Scientist: The surface this minibinder covers is a patch of carboxylesterase made mostly of loops, mixing hydrophobic and polar side chains.

The target is: MSAPDELIIEPANGKVADACVFILHGLGADGHDFEPLVPALELPADASVRFILPHAPRLPVTINGGMVMPAWYDITEMSLDRQVDETQLKASAERLQGLIDEQIEHGIAPERIIVAGFSQGGAVAYHAALSFPKRLGGLLAMSTYLATADSLEYAEANRDLPIEVHHGNLDPVVPESLGRAAHDRLRDMGYPVEYRQYPMAHAVCPQQVADIGRWLSARLA

The starting binder, 66 residues long, is: SYDEILEEFQEIAAELKERLDAGENFTEDEARIFEGFALAAKQAEENRINLVLSYIAAKLFYKRRQ

A model of the two together, with the target as the first chain:
Amino acid sequence: MSAPDELIIEPANGKVADACVFILHGLGADGHDFEPLVPALELPADASVRFILPHAPRLPVTINGGMVMPAWYDITEMSLDRQVDETQLKASAERLQGLIDEQIEHGIAPERIIVAGFSQGGAVAYHAALSFPKRLGGLLAMSTYLATADSLEYAEANRDLPIEVHHGNLDPVVPESLGRAAHDRLRDMGYPVEYRQYPMAHAVCPQQVADIGRWLSARLA
Amino acid sequence: SYDEILEEFQEIAAELKERLDAGENFTEDEARIFEGFALAAKQAEENRINLVLSYIAAKLFYKRRQ
């Protein structure tokens, strides 16, 4: 089996990429889940952005009877506290940091690299970006939570990292309170974090897609 | 399969709605969670993002209500 571990979408304009956006999917999905988002962002025609959509490894998932499925980490309890395997989460974050390092080695400035994630992919995105030792371009946390808030080693290089937090006000899977708690925690630590609420459940909605496009364009201008 | 999971998710959401409409005693928090599942089921018809976790959560909620 030699299938690639990531879906890579080169810039639509055909030019050499000078920016990179990572998007981590949620539980049970794969890197194709966010593939339709890319053309829907409607980035400027002169934007030369590479999108990298990693596939999560297959792991036993406790809350689903131990069924093996794509997952960044195991979820052991669906309580409000959200019991998760932090060892697996940190391993997934280190994998993402390795992918970021590869893009830097290939000539993309760290401050032109955006890290994004949805749901459990967002928890990994938080950990990977906030602990990364070089200043990144931004972090987009969608319908997610800051699972490792107390154990994370927050890197000095990213103390002014622009952070965008998105959440549905009717999310029955990841209660909005968890997204707000992540925002409030980061705000209280001094991060430049913005919060956007949408009238949706555990999802991505059209208005949100438009907002992501504008945010990415601003970060990578 | 995705389609099988989506159908089961929609059936759970519909049954919970019937129980709520029939006057089953839901707390305000439980009713809000149910409304979220109903919306998630509708949104899953329009795109496939994160159906699996929504389905698992709905199954756990339904089981606790039996």

How are replacements compared?

Colleague: Structures and effects on binding alike come from computed models of the complex, not from measurements. Each step is made on the best design so far, the template, and compared with it.

Scientist: What does I49->N do, in a binder loop?

Colleague: It is predicted to leave binding about the same, so the start remains the template. A hydrophobic side chain becomes a polar amide, but neither design has a reliable placement on the target, so contacts cannot be compared.

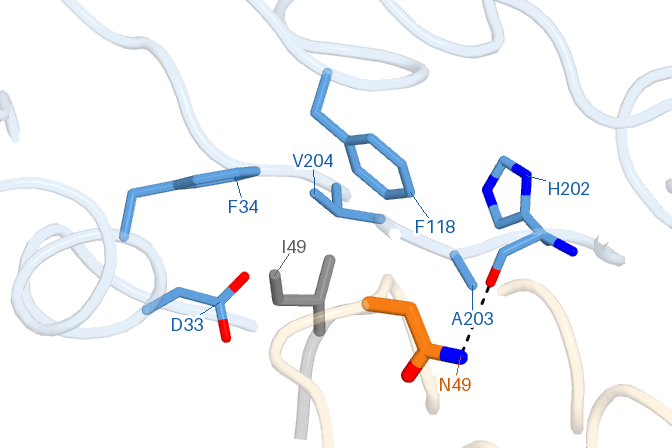
Binder replacement I49->N, with the old side chain gray, the new one orange and target residues, including D33, F34, F118 and V204, blue. Dashes in these pictures mark polar contacts in a single prediction; only those that persist from model to model count as bonds in the text.

Scientist: And S54->E, in helix 3?

Colleague: That is expected to hurt. It adds length and negative charge, but with the docking still uncertain, no contact explains the loss.

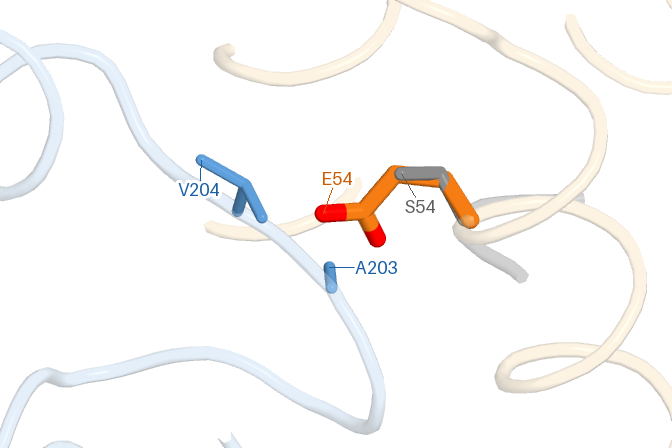
S54->E near target A203 and V204, with the old binder superimposed on the new pose.

Scientist: What about V52->E with I56->R, in the same helix?

Colleague: The pair is predicted to impair binding. Trading hydrophobic side chains for charged ones may remove useful nonpolar surface, though the pose is unsettled and neither replacement is isolated.

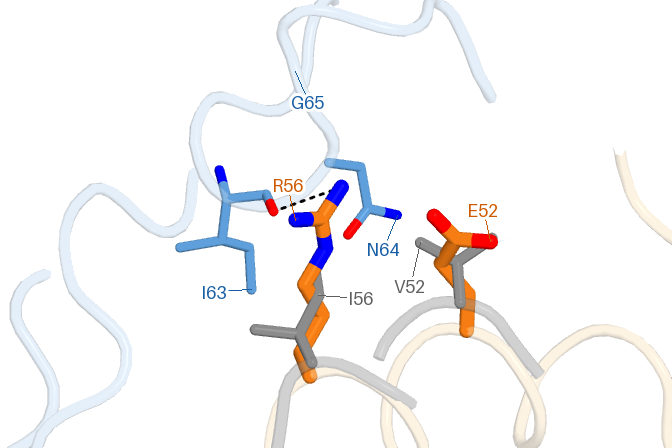
V52->E and I56->R with target I63, N64 and G65, the old binder overlaid on the new pose.

Scientist: Suppose Q43->V in helix 2 comes with K59->R in helix 3.

Colleague: Together they are expected to hurt. Valine removes an amide, while arginine keeps the positive charge in a bulkier form. The modelled complex is too uncertain to say which matters.

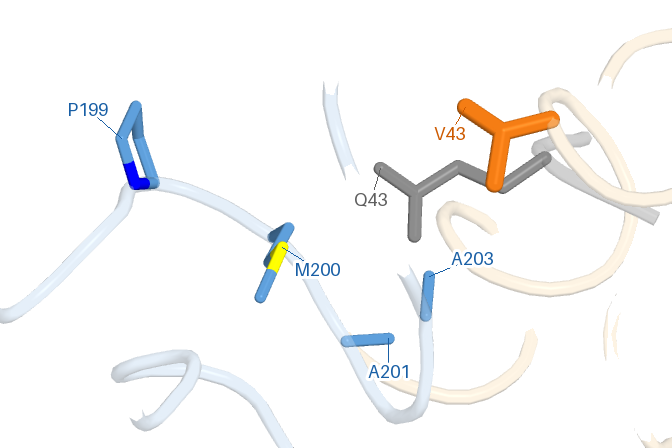
Q43->V beside target P199, M200, A201 and A203.

Scientist: How does S54->A fare?

Colleague: No real change in binding is predicted, and serine stays. Alanine removes only the hydroxyl, and the binder still finds no definite seat.

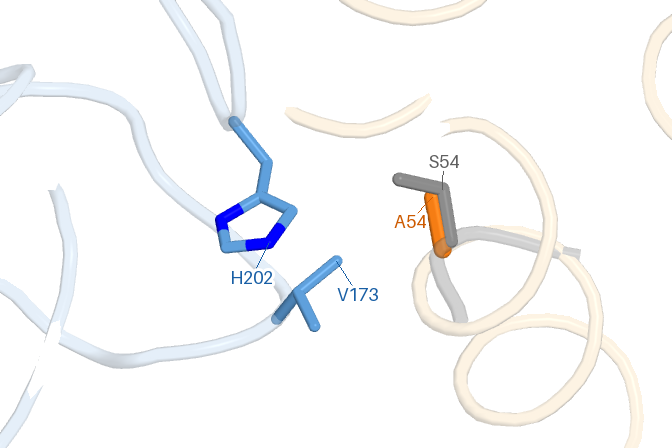
S54->A with target V173 and H202.

Scientist: And Q43->R together with R48->E in the loop?

Colleague: This step is predicted to impair binding. It adds a positive charge at one site and reverses one at the other, but there are no trustworthy contacts to supply a reason.

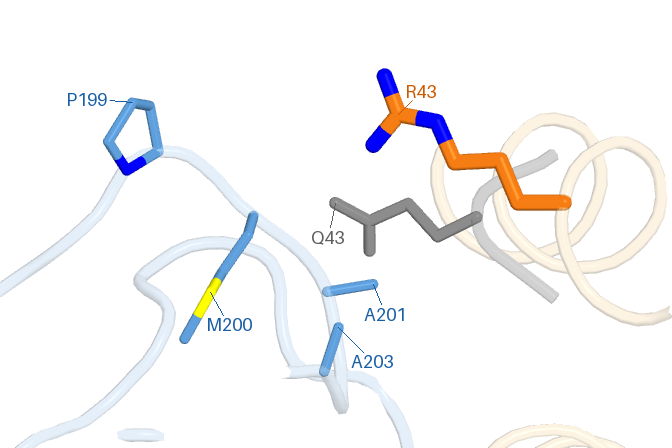
Q43->R with target P199, M200, A201 and A203.

Scientist: What happens with F37->W and L39->W in helix 2?

Colleague: They are expected to hurt. The bulky indole rings may be hard to accommodate, although that is a guess without a dependable pose.

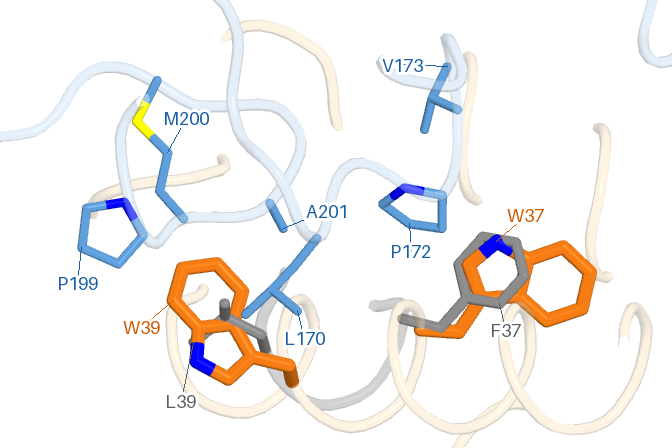
F37->W and L39->W with target residues including L170, P172, M200 and A201.

Scientist: Then I33->K, also in helix 2?

Colleague: Lysine there is predicted to impair binding. A branched hydrophobic group becomes flexible and charged, but where it would meet the target is unclear.

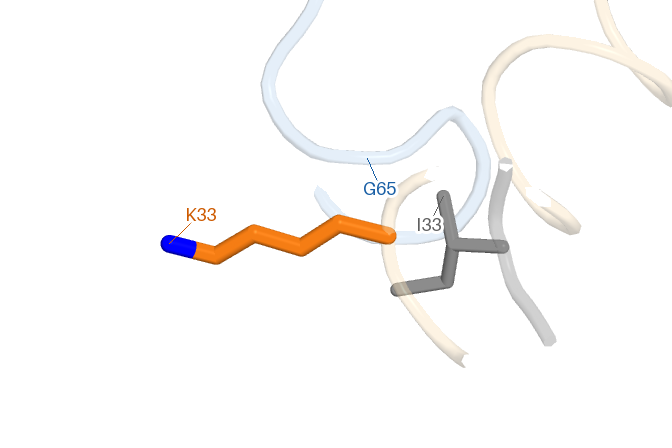
I33->K and target G65, with the old binder superimposed on the new pose.

Scientist: What does Q43->F do alone?

Colleague: It is expected to hurt, again with the docking unresolved. Every variant lacking this glutamine fares worse, which suggests its amide is useful, though only this step isolates the position. The template is still the start.

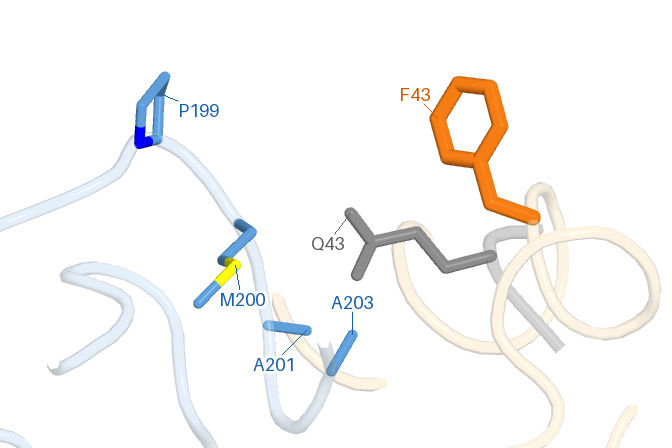
Q43->F near target P199, M200, A201 and A203.

Scientist: And L53->E, in helix 3?

Colleague: That is predicted to improve binding greatly, and it becomes the template. With leucine the binder had no reliable placement, and now it has one. E53 lies against target L27, V173 and H202 and forms hydrogen bonds to S119 and H202. The likely reason is that its carbon stem suits the nonpolar neighbours while its carboxylate accepts hydrogen bonds, which leucine cannot do.

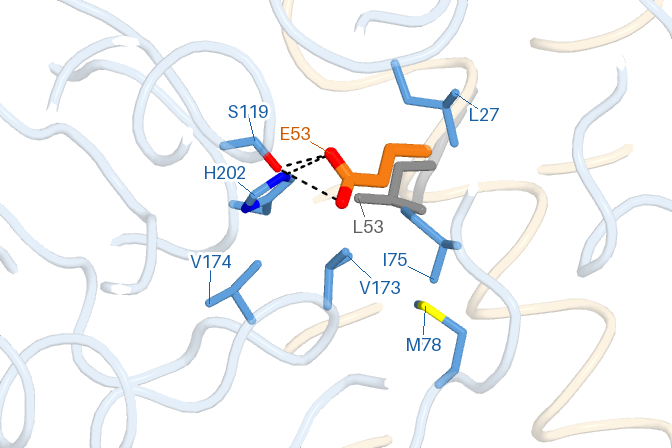
L53->E among target residues including L27, S119, V173 and H202.

Scientist: What does S54->A do on this template?

Colleague: Here it is expected to hurt, so serine stays. S54 grazes target V173 and H202, whereas alanine grazes only V173. That light contact may count once the binder is seated, which would explain why the same replacement was neutral earlier.

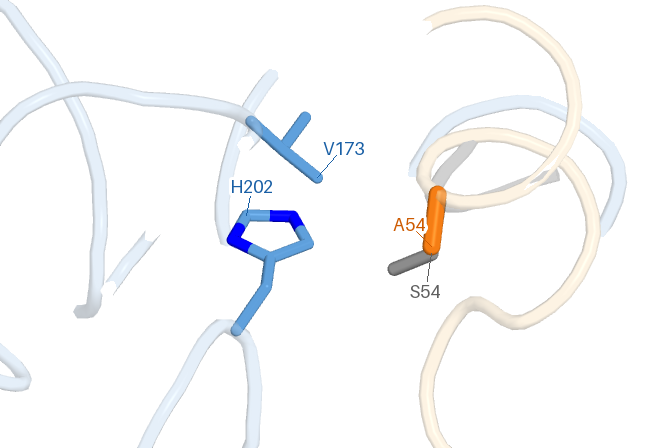
S54->A beside target V173 and H202.

Scientist: How about K59->L, further along helix 3?

Colleague: It is predicted to impair binding and is dropped. K59 donates a hydrogen bond to target N64, while leucine keeps no consistent contact. Losing that polar link is the probable cost.

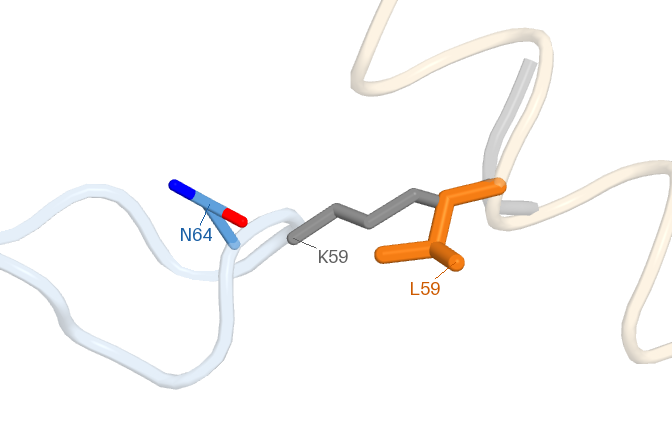
K59->L with target N64.

Scientist: And N50->G, in the loop before that helix?

Colleague: This replacement is expected to help, and it joins the template. N50 rested against target H202 and hydrogen-bonded to its backbone, while glycine only brushes F118 and H202. Those contacts do not explain a gain. Perhaps glycine's backbone freedom lets the loop settle more comfortably.

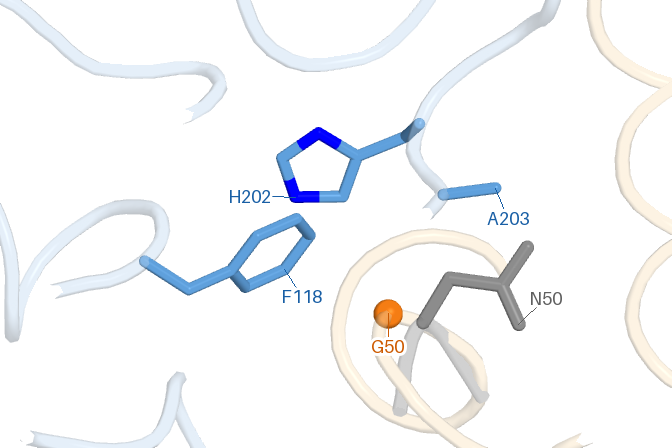
N50->G near target F118, H202 and A203.

Scientist: What of F34->V with A40->G, both in the binder's helix 2?

Colleague: The pair is predicted to improve binding, and both are carried forward. Binder position 34 has no persistent target contact either way, and position 40 skims target A201 before and after. Elsewhere, binder I56 loses its packing against target I63. Smaller side chains might let the helices adjust, but the contacts give no clear reason, and neither replacement can take the credit alone.

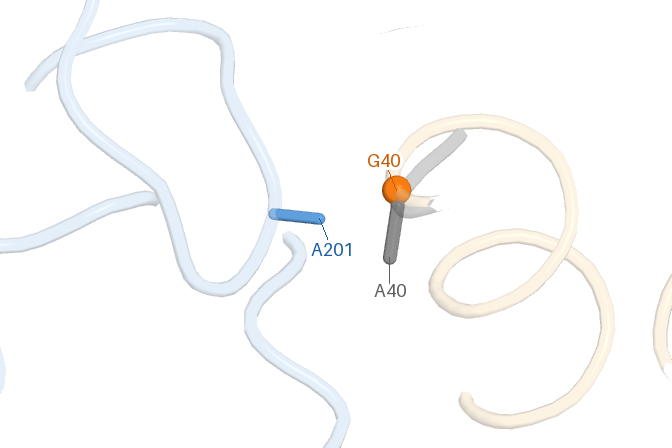
A40->G beside target A201.

Scientist: And G36->I in helix 2 with A57->Y in helix 3?

Colleague: They are expected to hurt badly, so the template stands. G36 lay lightly against target L170, P172 and A201, and isoleucine presses on L170 and P172. Tyrosine keeps alanine's contact with target V173 and adds P172, while binder Y2 gains a hydrogen bond to target D33. However, binder R32, F37 and L39 lose their packing against target L170, P172 and M200, respectively. The added bulk plausibly props helix 2 away from the surface, though either replacement could be responsible.

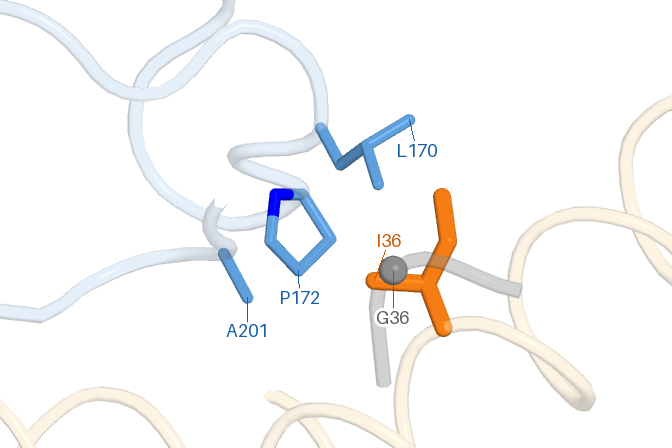
G36->I with target L170, P172 and A201.

Scientist: Which design ranks highest overall?

Colleague: The one carrying F34->V, A40->G, N50->G and L53->E. It is predicted to bind far better than the start, with a confidently modelled interface.

Its sequence is: SYDEILEEFQEIAAELKERLDAGENFTEDEARIVEGFALGAKQAEENRIGLVESYIAAKLFYKRRQ

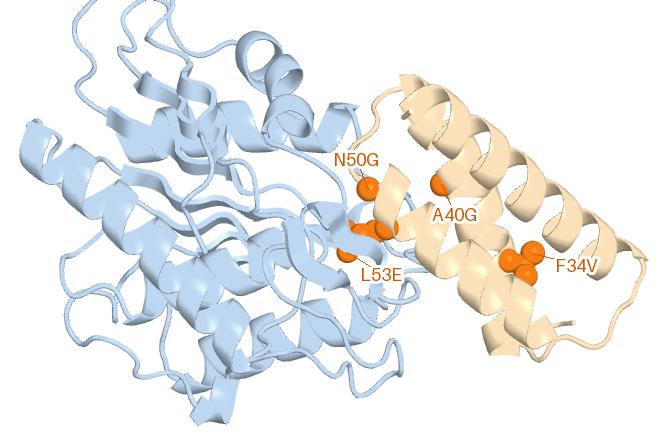
The whole final complex, with the target pale blue, the binder pale orange and side chains that differ from the start as orange spheres.

Scientist: So what does this target want from a binder?

Colleague: Above all, the predictions favor glutamate at binder position 53, reaching target S119 and H202. Around it, helix 3 presents nonpolar side chains: V52 meets target G28, I56 meets N64 and M69, A57 meets V173, and L60 meets M78.

On helix 2, hydrophobic F37 covers target P172, and L39 covers L170, M200 and A201. Polar binder residues R32, Q43 and, in the loop, N47 hydrogen-bond to the target backbone at N169, A201 and V204, respectively. Binder I49 nestles against target D33, F34, F118 and V204, although asparagine there made little difference before the binder was seated.

The predictions also favor glycine at binder position 50, the smaller pair V34 and G40, and keeping Q43, S54 and K59. They disfavor added bulk at 36 and 57 together, where new contacts come at the expense of existing ones. With less structural support, they also argue against lysine at 33, glutamate at 54, paired charges at 52 and 56, and paired tryptophans at 37 and 39.